A nanobody against a RapZ C-terminal domain-containing protein

The nanobody covers a helix, neighbouring loops and part of a sheet on a RapZ C-terminal domain-containing protein from Actinomycetes. All structures and binding effects here are computed estimates, untested by experiment.

Target sequence: METTPEDLSTLYREDHLQCVITSYGDGHHDAPTGDALRVDTRPLRNPPEDPEARDRMLHSNGLDPEVRRYVMATPGAKELVSQSAEKVRILLQRDNLRRWTGGPQQYRVDVHVVCGGGRHRSVAVAEEIAVHLRAAGIGCEVEHRHIDRPILT

Starting nanobody: QVQLVESGGGPVEAGGSLRLSCAASGRTSGIDSFAWFRQAPGKEREFLSVLTWSTGSASIADSVKGRFTMSRDPAKITVYLQMNGLKPEDTAVYYCAAETIIERIGRFKPKLRTDWGQGTQVTVSS

Numbering runs sequentially along each chain, without an antibody scheme. At the outset, the binder surrounds the target's helical Trp100, CDR2 hydrogen-bonds to target Gln93 and Asn96, and CDR3 reaches target Tyr107 and Glu141. Each round alters the parent, meaning the best design so far.

Round 1. S59N in CDR2 with P110T in CDR3 gives a far poorer predicted binder. In the parent, Ser59 hydrogen-bonds to target Gln93 and Pro110 rests on target Tyr107. Threonine may loosen a loop that proline stiffens, but the variant cannot be placed reliably, so the cause is uncertain.

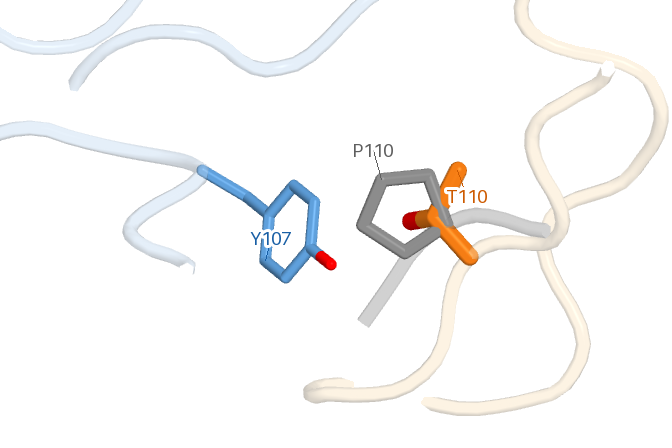
P110T near target Tyr107, overlaid on the parent's pose, with the old side chain gray, the new orange and target residues blue. Here and below, any dashes link polar atoms that lie close in one sampled model; the discussion ignores those that don't recur across predictions.

Round 2. With A35P in CDR1 and A58P in CDR2, the design underperforms badly in silico. Parent Ala35 lies against target Trp100, while Ala58 only grazes target Gln93. No dependable pose emerges. Proline lacks a backbone NH, so either change could distort the nanobody's strands.

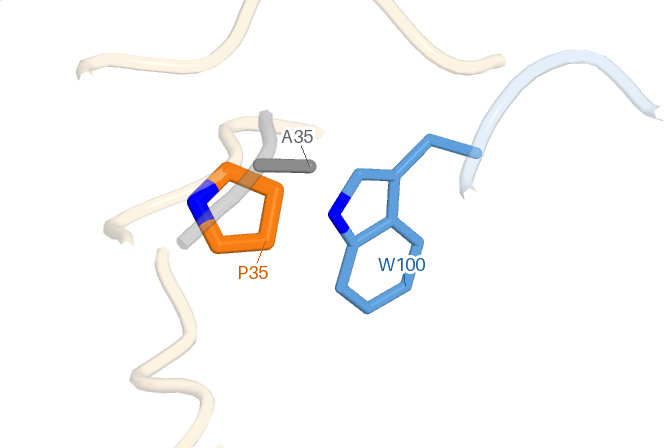
A35P beside target Trp100.

Round 3. A35M and R107L, the latter in CDR3, make a much poorer predicted binder. Its placement is again uncertain. Methionine may crowd the space that Ala35 leaves for target Trp100, and leucine cannot reproduce the salt bridge from Arg107 to target Glu141. The starting design remains the parent.

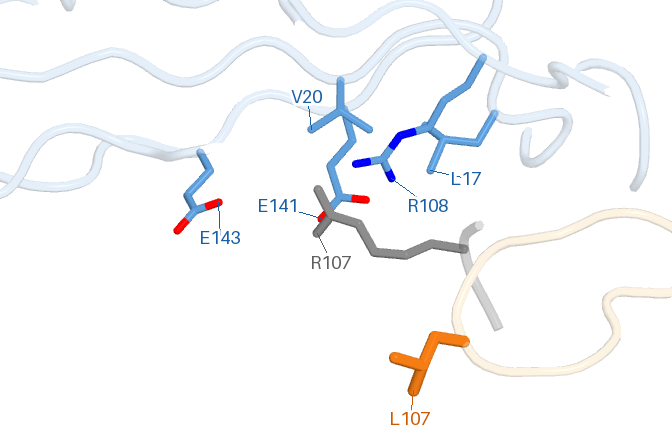
R107L overlaid on the parent's pose, with target Leu17, Val20, Arg108, Glu141 and Glu143.

Round 4. The CDR3 pair E103G and F108G outperforms the parent in silico. Glu103 had only brushed target Tyr12, and Phe108 had leaned on target Arg108. Neither glycine holds a lasting contact, but their neighbours gain some: Arg104 meets target Asp15, Lys109 meets target Tyr107, and Arg107 makes a backbone hydrogen bond to target Arg108. Added flexibility may let the loop settle more closely. Both changes are carried forward.

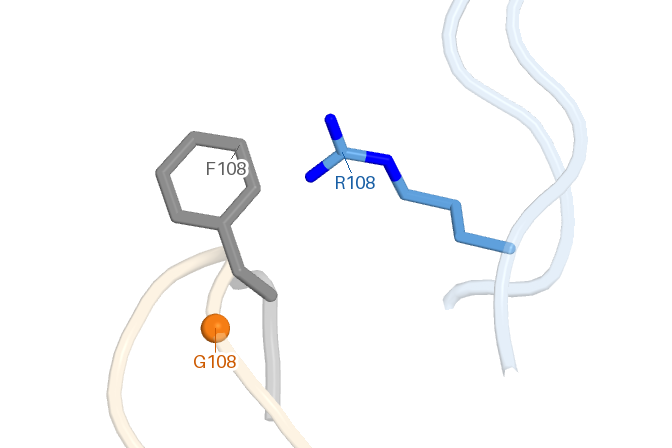
F108G beside target Arg108.

Round 5. D32N and S33T in CDR1 yield a better predicted binder. Asn32 gives up the aspartate's hydrogen bond to target His16 and salt bridge to target Arg99. Thr33, like the serine, touches target Asn96 and hydrogen-bonds to target Trp100. New hydrogen bonds join the Ile31 backbone to target His16 and Ser54 to the backbone of target Gly137, although Val50 loses one to target Gln93. Threonine's branched side chain may steady the loop, but neither change is isolated. This variant becomes the parent.

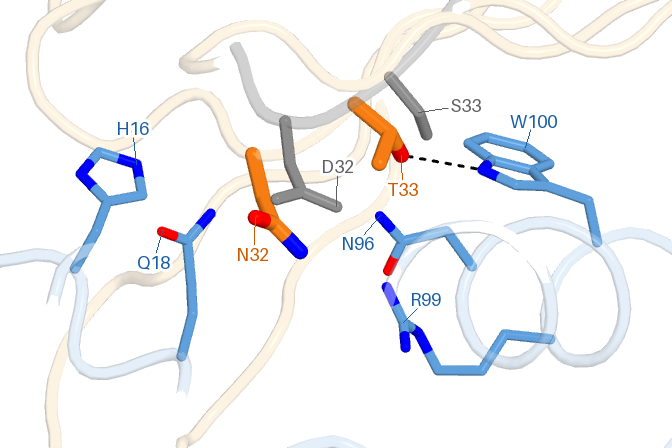
D32N and S33T with target His16, Gln18, Asn96, Arg99 and Trp100.

Round 6. Combining S59G with L112D in CDR3 produces a far poorer predicted binder. Gly59 has no hydroxyl to bond with target Gln93. Asp112 abandons the leucine's packing against target Tyr107 and scarcely reaches target Arg99, so its charge seems to earn little. Binder Arg104 also loses its bonds to target Asp15.

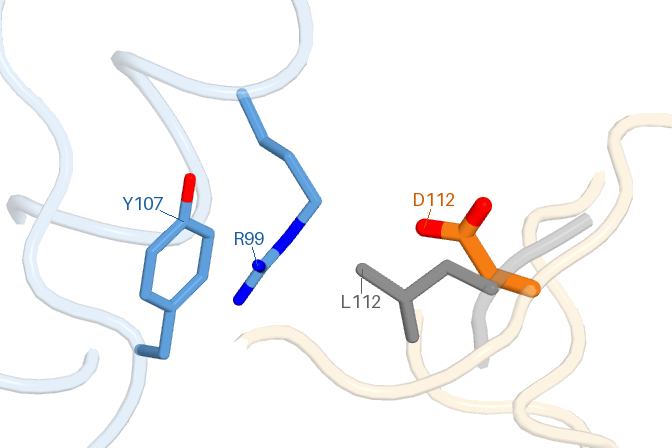
L112D with target Arg99 and Tyr107.

Round 7. G30M in CDR1, together with L112D, underperforms in silico. Met30 lies against target Ser9 and Tyr12, but the backbone hydrogen bonds from positions 30 and 31 to target His16 disappear. Asp112 again leaves target Tyr107. The packing loss common to both rounds suggests that aspartate suits this aromatic neighbour poorly.

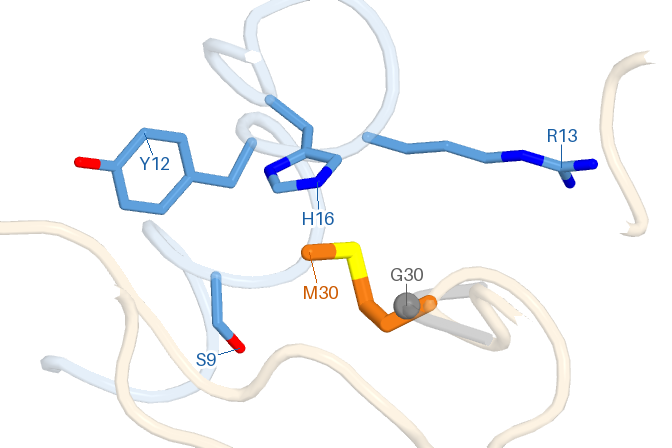
G30M with target Ser9, Tyr12, Arg13 and His16.

Round 8. A poorer predicted binder results from N32A and the CDR3 change I102S. Asn32 had only glancing contacts, and neither isoleucine nor serine at 102 engages the target steadily, so local contacts explain little. The effect may pass through CDR3's shape, since Arg104 releases target Asp15 and Arg107 leaves target Leu17.

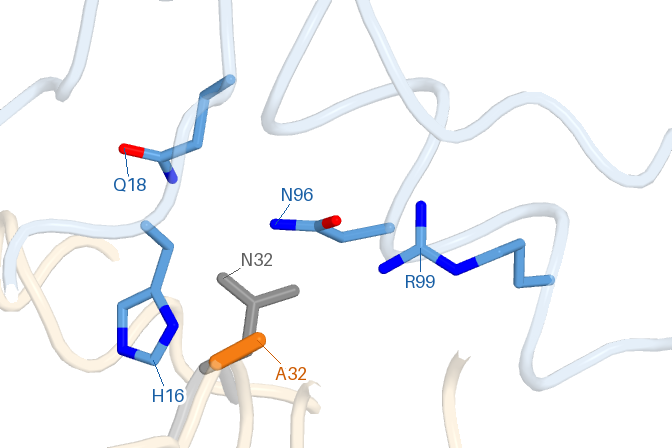
N32A with target His16, Gln18, Asn96 and Arg99.

Round 9. G30A with L112M performs about as well as the parent in silico. Methionine, hydrophobic like leucine, keeps the packing on target Tyr107. Ala30 loses the glycine's backbone bond to target His16, perhaps offset by new hydrogen bonds from Ser57 to target Arg89 and from the Ile102 backbone to target Tyr12. The parent is retained.

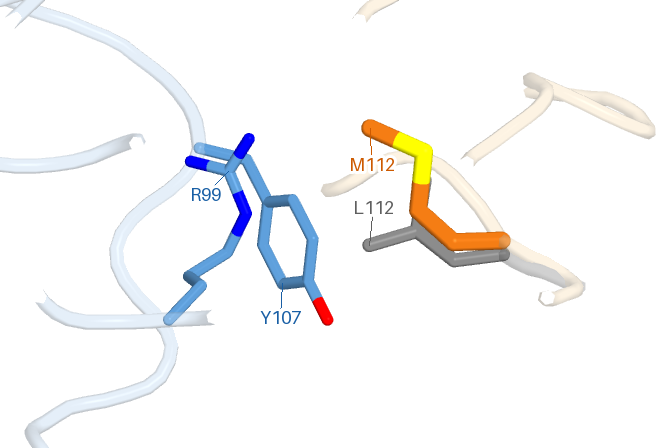
L112M with target Arg99 and Tyr107.

Round 10. When V50I in CDR2 joins P110Q, the design underperforms by a wide margin in silico. Ile50 keeps the valine's contacts with target Leu97 and Trp100 and adds target Asn96. Gln110 stays on target Tyr107 and bonds to the backbone of target Leu17. Yet the pose shifts, breaking the links from Ile31 to target His16 and from Arg104 to target Asp15. Extra bulk beside the helix or a loop deprived of proline could be responsible.

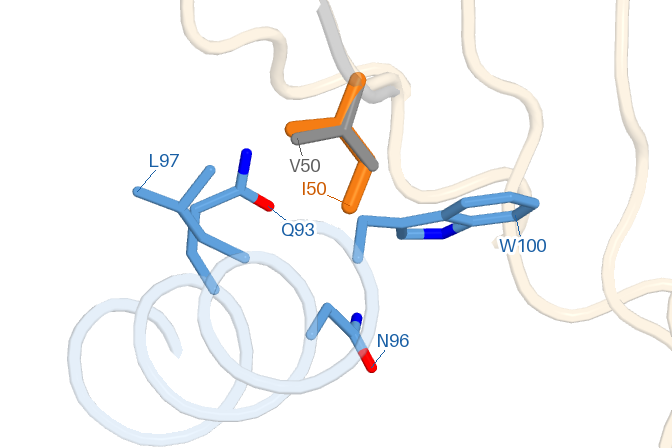
V50I with target Gln93, Asn96, Leu97 and Trp100, the parent overlaid on the new pose.

Round 11. S54T in CDR2 plus P110Y is a poorer predicted binder. Thr54 preserves the serine's hydrogen bond to the backbone of target Gly137 but drops the one to target Gln18. Tyr110 trades packing on target Tyr107 for a bond to the backbone of target Leu17. Binder Arg104 again parts from target Asp15, and the new bonds apparently fail to compensate.

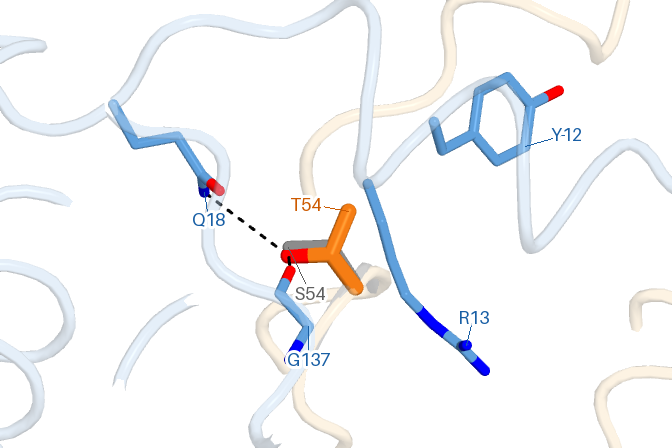
S54T with target Tyr12, Arg13, Gln18 and Gly137, the parent overlaid on the new pose.

Round 12. The variant carrying S29E in CDR1 and L112F underperforms in silico. Glu29 gains a backbone hydrogen bond to target His16, which serine only skimmed, and Phe112 touches target Arg99 as well as Tyr107. These gains may be outweighed by hydrogen bonds lost from Ile31, Ser54 and Arg104 to target His16, Gln18 and Asp15, respectively.

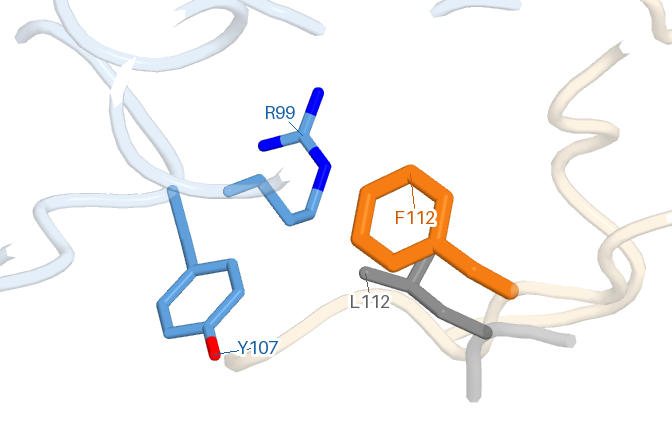
L112F with target Arg99 and Tyr107.

Round 13. Two CDR2 changes, S57I and S59D, give a poorer predicted binder. Ile57 packs against target Gln93, which serine hardly reached, and Asp59 keeps the hydrogen bond to that residue while also contacting target Leu97. However, Ser54 loses its bonds to target Gln18 and Gly137. The larger side chains may nudge CDR2 out of position.

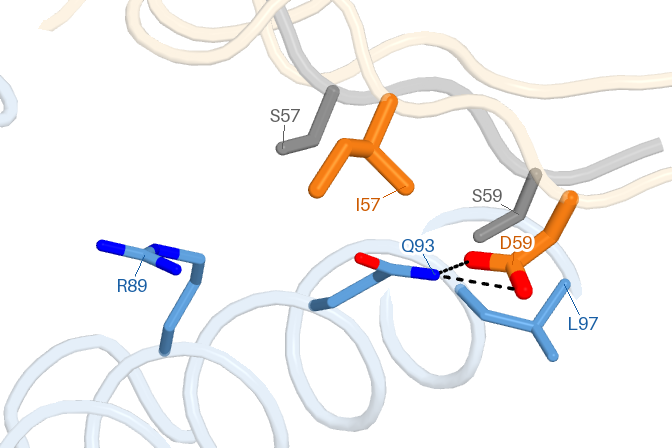
S57I and S59D with target Arg89, Gln93 and Leu97.

Round 14. Paired with R107D, S59N underperforms in silico. Asn59 still hydrogen-bonds to target Gln93, so the clearer loss is at 107. The parent's arginine lies across target Leu17 and Val20 and forms salt bridges with target Glu141 and Glu143. Aspartate makes none of these contacts, and the pose moves. A short acid is probably ill suited to an acidic strand.

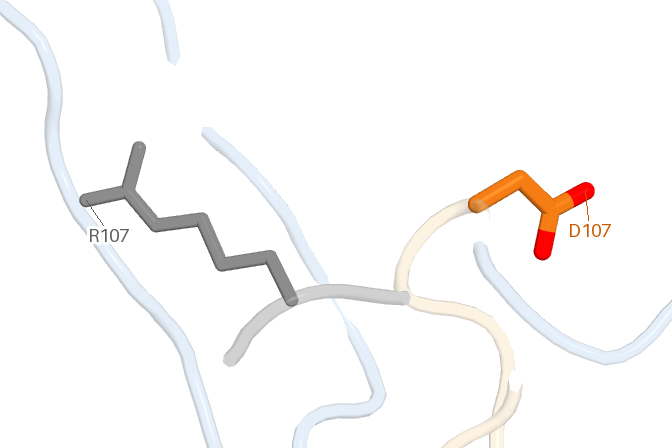
R107D with the parent overlaid on the new pose and no target residue near enough to draw.

Round 15. G106A and R107K in CDR3 make a poorer predicted binder. Gly106 had lightly touched target Arg13 and Leu17, and neither new residue holds a stable contact. Although lysine is positive, the salt bridges to target Glu141 and Glu143 vanish. They may need arginine's broad guanidinium group, or alanine may restrict the turn that presents it.

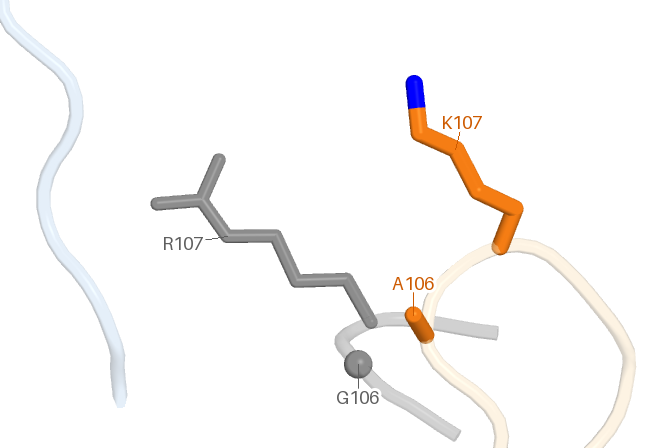
R107K and G106A with the parent overlaid on the new pose and no target residue near enough to draw.

Round 16. With S54H and the CDR3 change A97L, the nanobody is a far poorer predicted binder. Parent Ser54 bonds to target Gln18 and Gly137, and Ala97 sits against target Trp100. Both replacements are bulkier and could overfill these sites, though the lack of a trustworthy pose leaves this open.

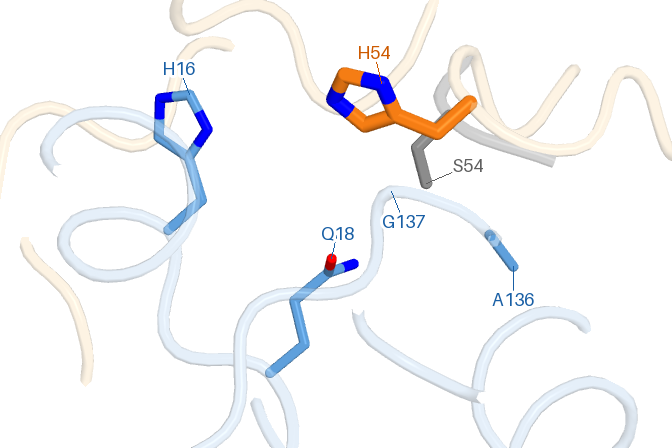
S54H with target His16, Gln18, Ala136 and Gly137.

Round 17. N32D and G103E, both restoring starting residues, leave predicted binding essentially unchanged. Asp32 recovers its bonds to target His16 and Arg99, Glu103 makes no persistent contact, and Arg104 loses its salt bridge to target Asp15. This variant differs from the start only by S33T and F108G, suggesting that these two account for most of the earlier gains. The parent stands.

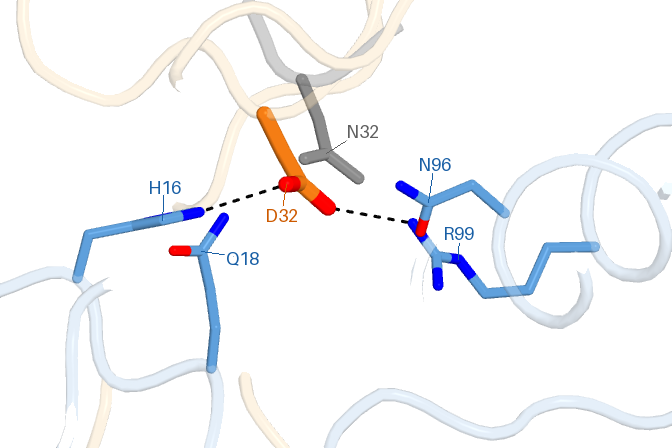
N32D with target His16, Gln18, Asn96 and Arg99.

The best design is the round 5 variant, carrying D32N, S33T, E103G and F108G. It is a far better predicted binder than the start, with a confidently modelled interface.

Final nanobody: QVQLVESGGGPVEAGGSLRLSCAASGRTSGINTFAWFRQAPGKEREFLSVLTWSTGSASIADSVKGRFTMSRDPAKITVYLQMNGLKPEDTAVYYCAAETIIGRIGRGKPKLRTDWGQGTQVTVSS

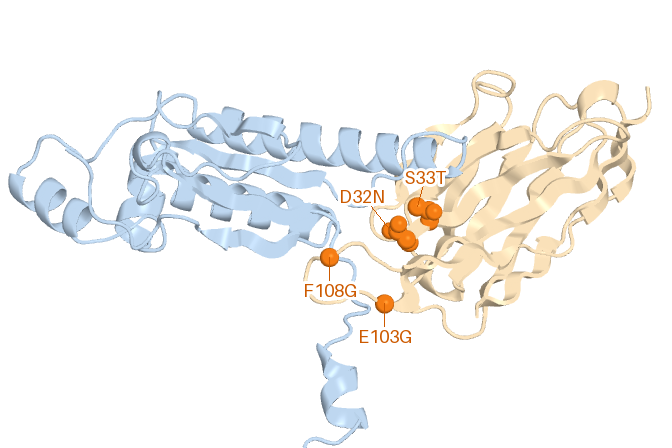
The final complex, with the target pale blue, the binder pale orange and the changed side chains as orange spheres.

The predictions favor a snug pocket for target Trp100, lined by small Ala35, Ala97 and Val50, aromatic Phe37, Phe47 and Trp116, and a hydrogen bond from Thr33. Beside it, binder Glu99 pairs with target Arg99. They favor small hydroxyl side chains at binder 52, 54 and 59 for target Gln93, Asn96, Gln18 and Gly137, and CDR1 backbone bonds to target His16. In CDR3, they favor Arg104 for target Asp15, Arg107 for target Glu141 and Glu143, and glycine at 108, with Pro110 and a leucine or methionine at 112 against target Tyr107.

Because every change comes paired, single-position lessons remain inferences. The models nonetheless argue against added bulk around target Trp100 or at binder 54, new prolines at 35 and 58, an acid at 112, and replacing Ser59, Arg107 or Pro110. Extra local contacts are not predicted to help when established hydrogen bonds to the target's Asp15–Gln18 loop are lost with them.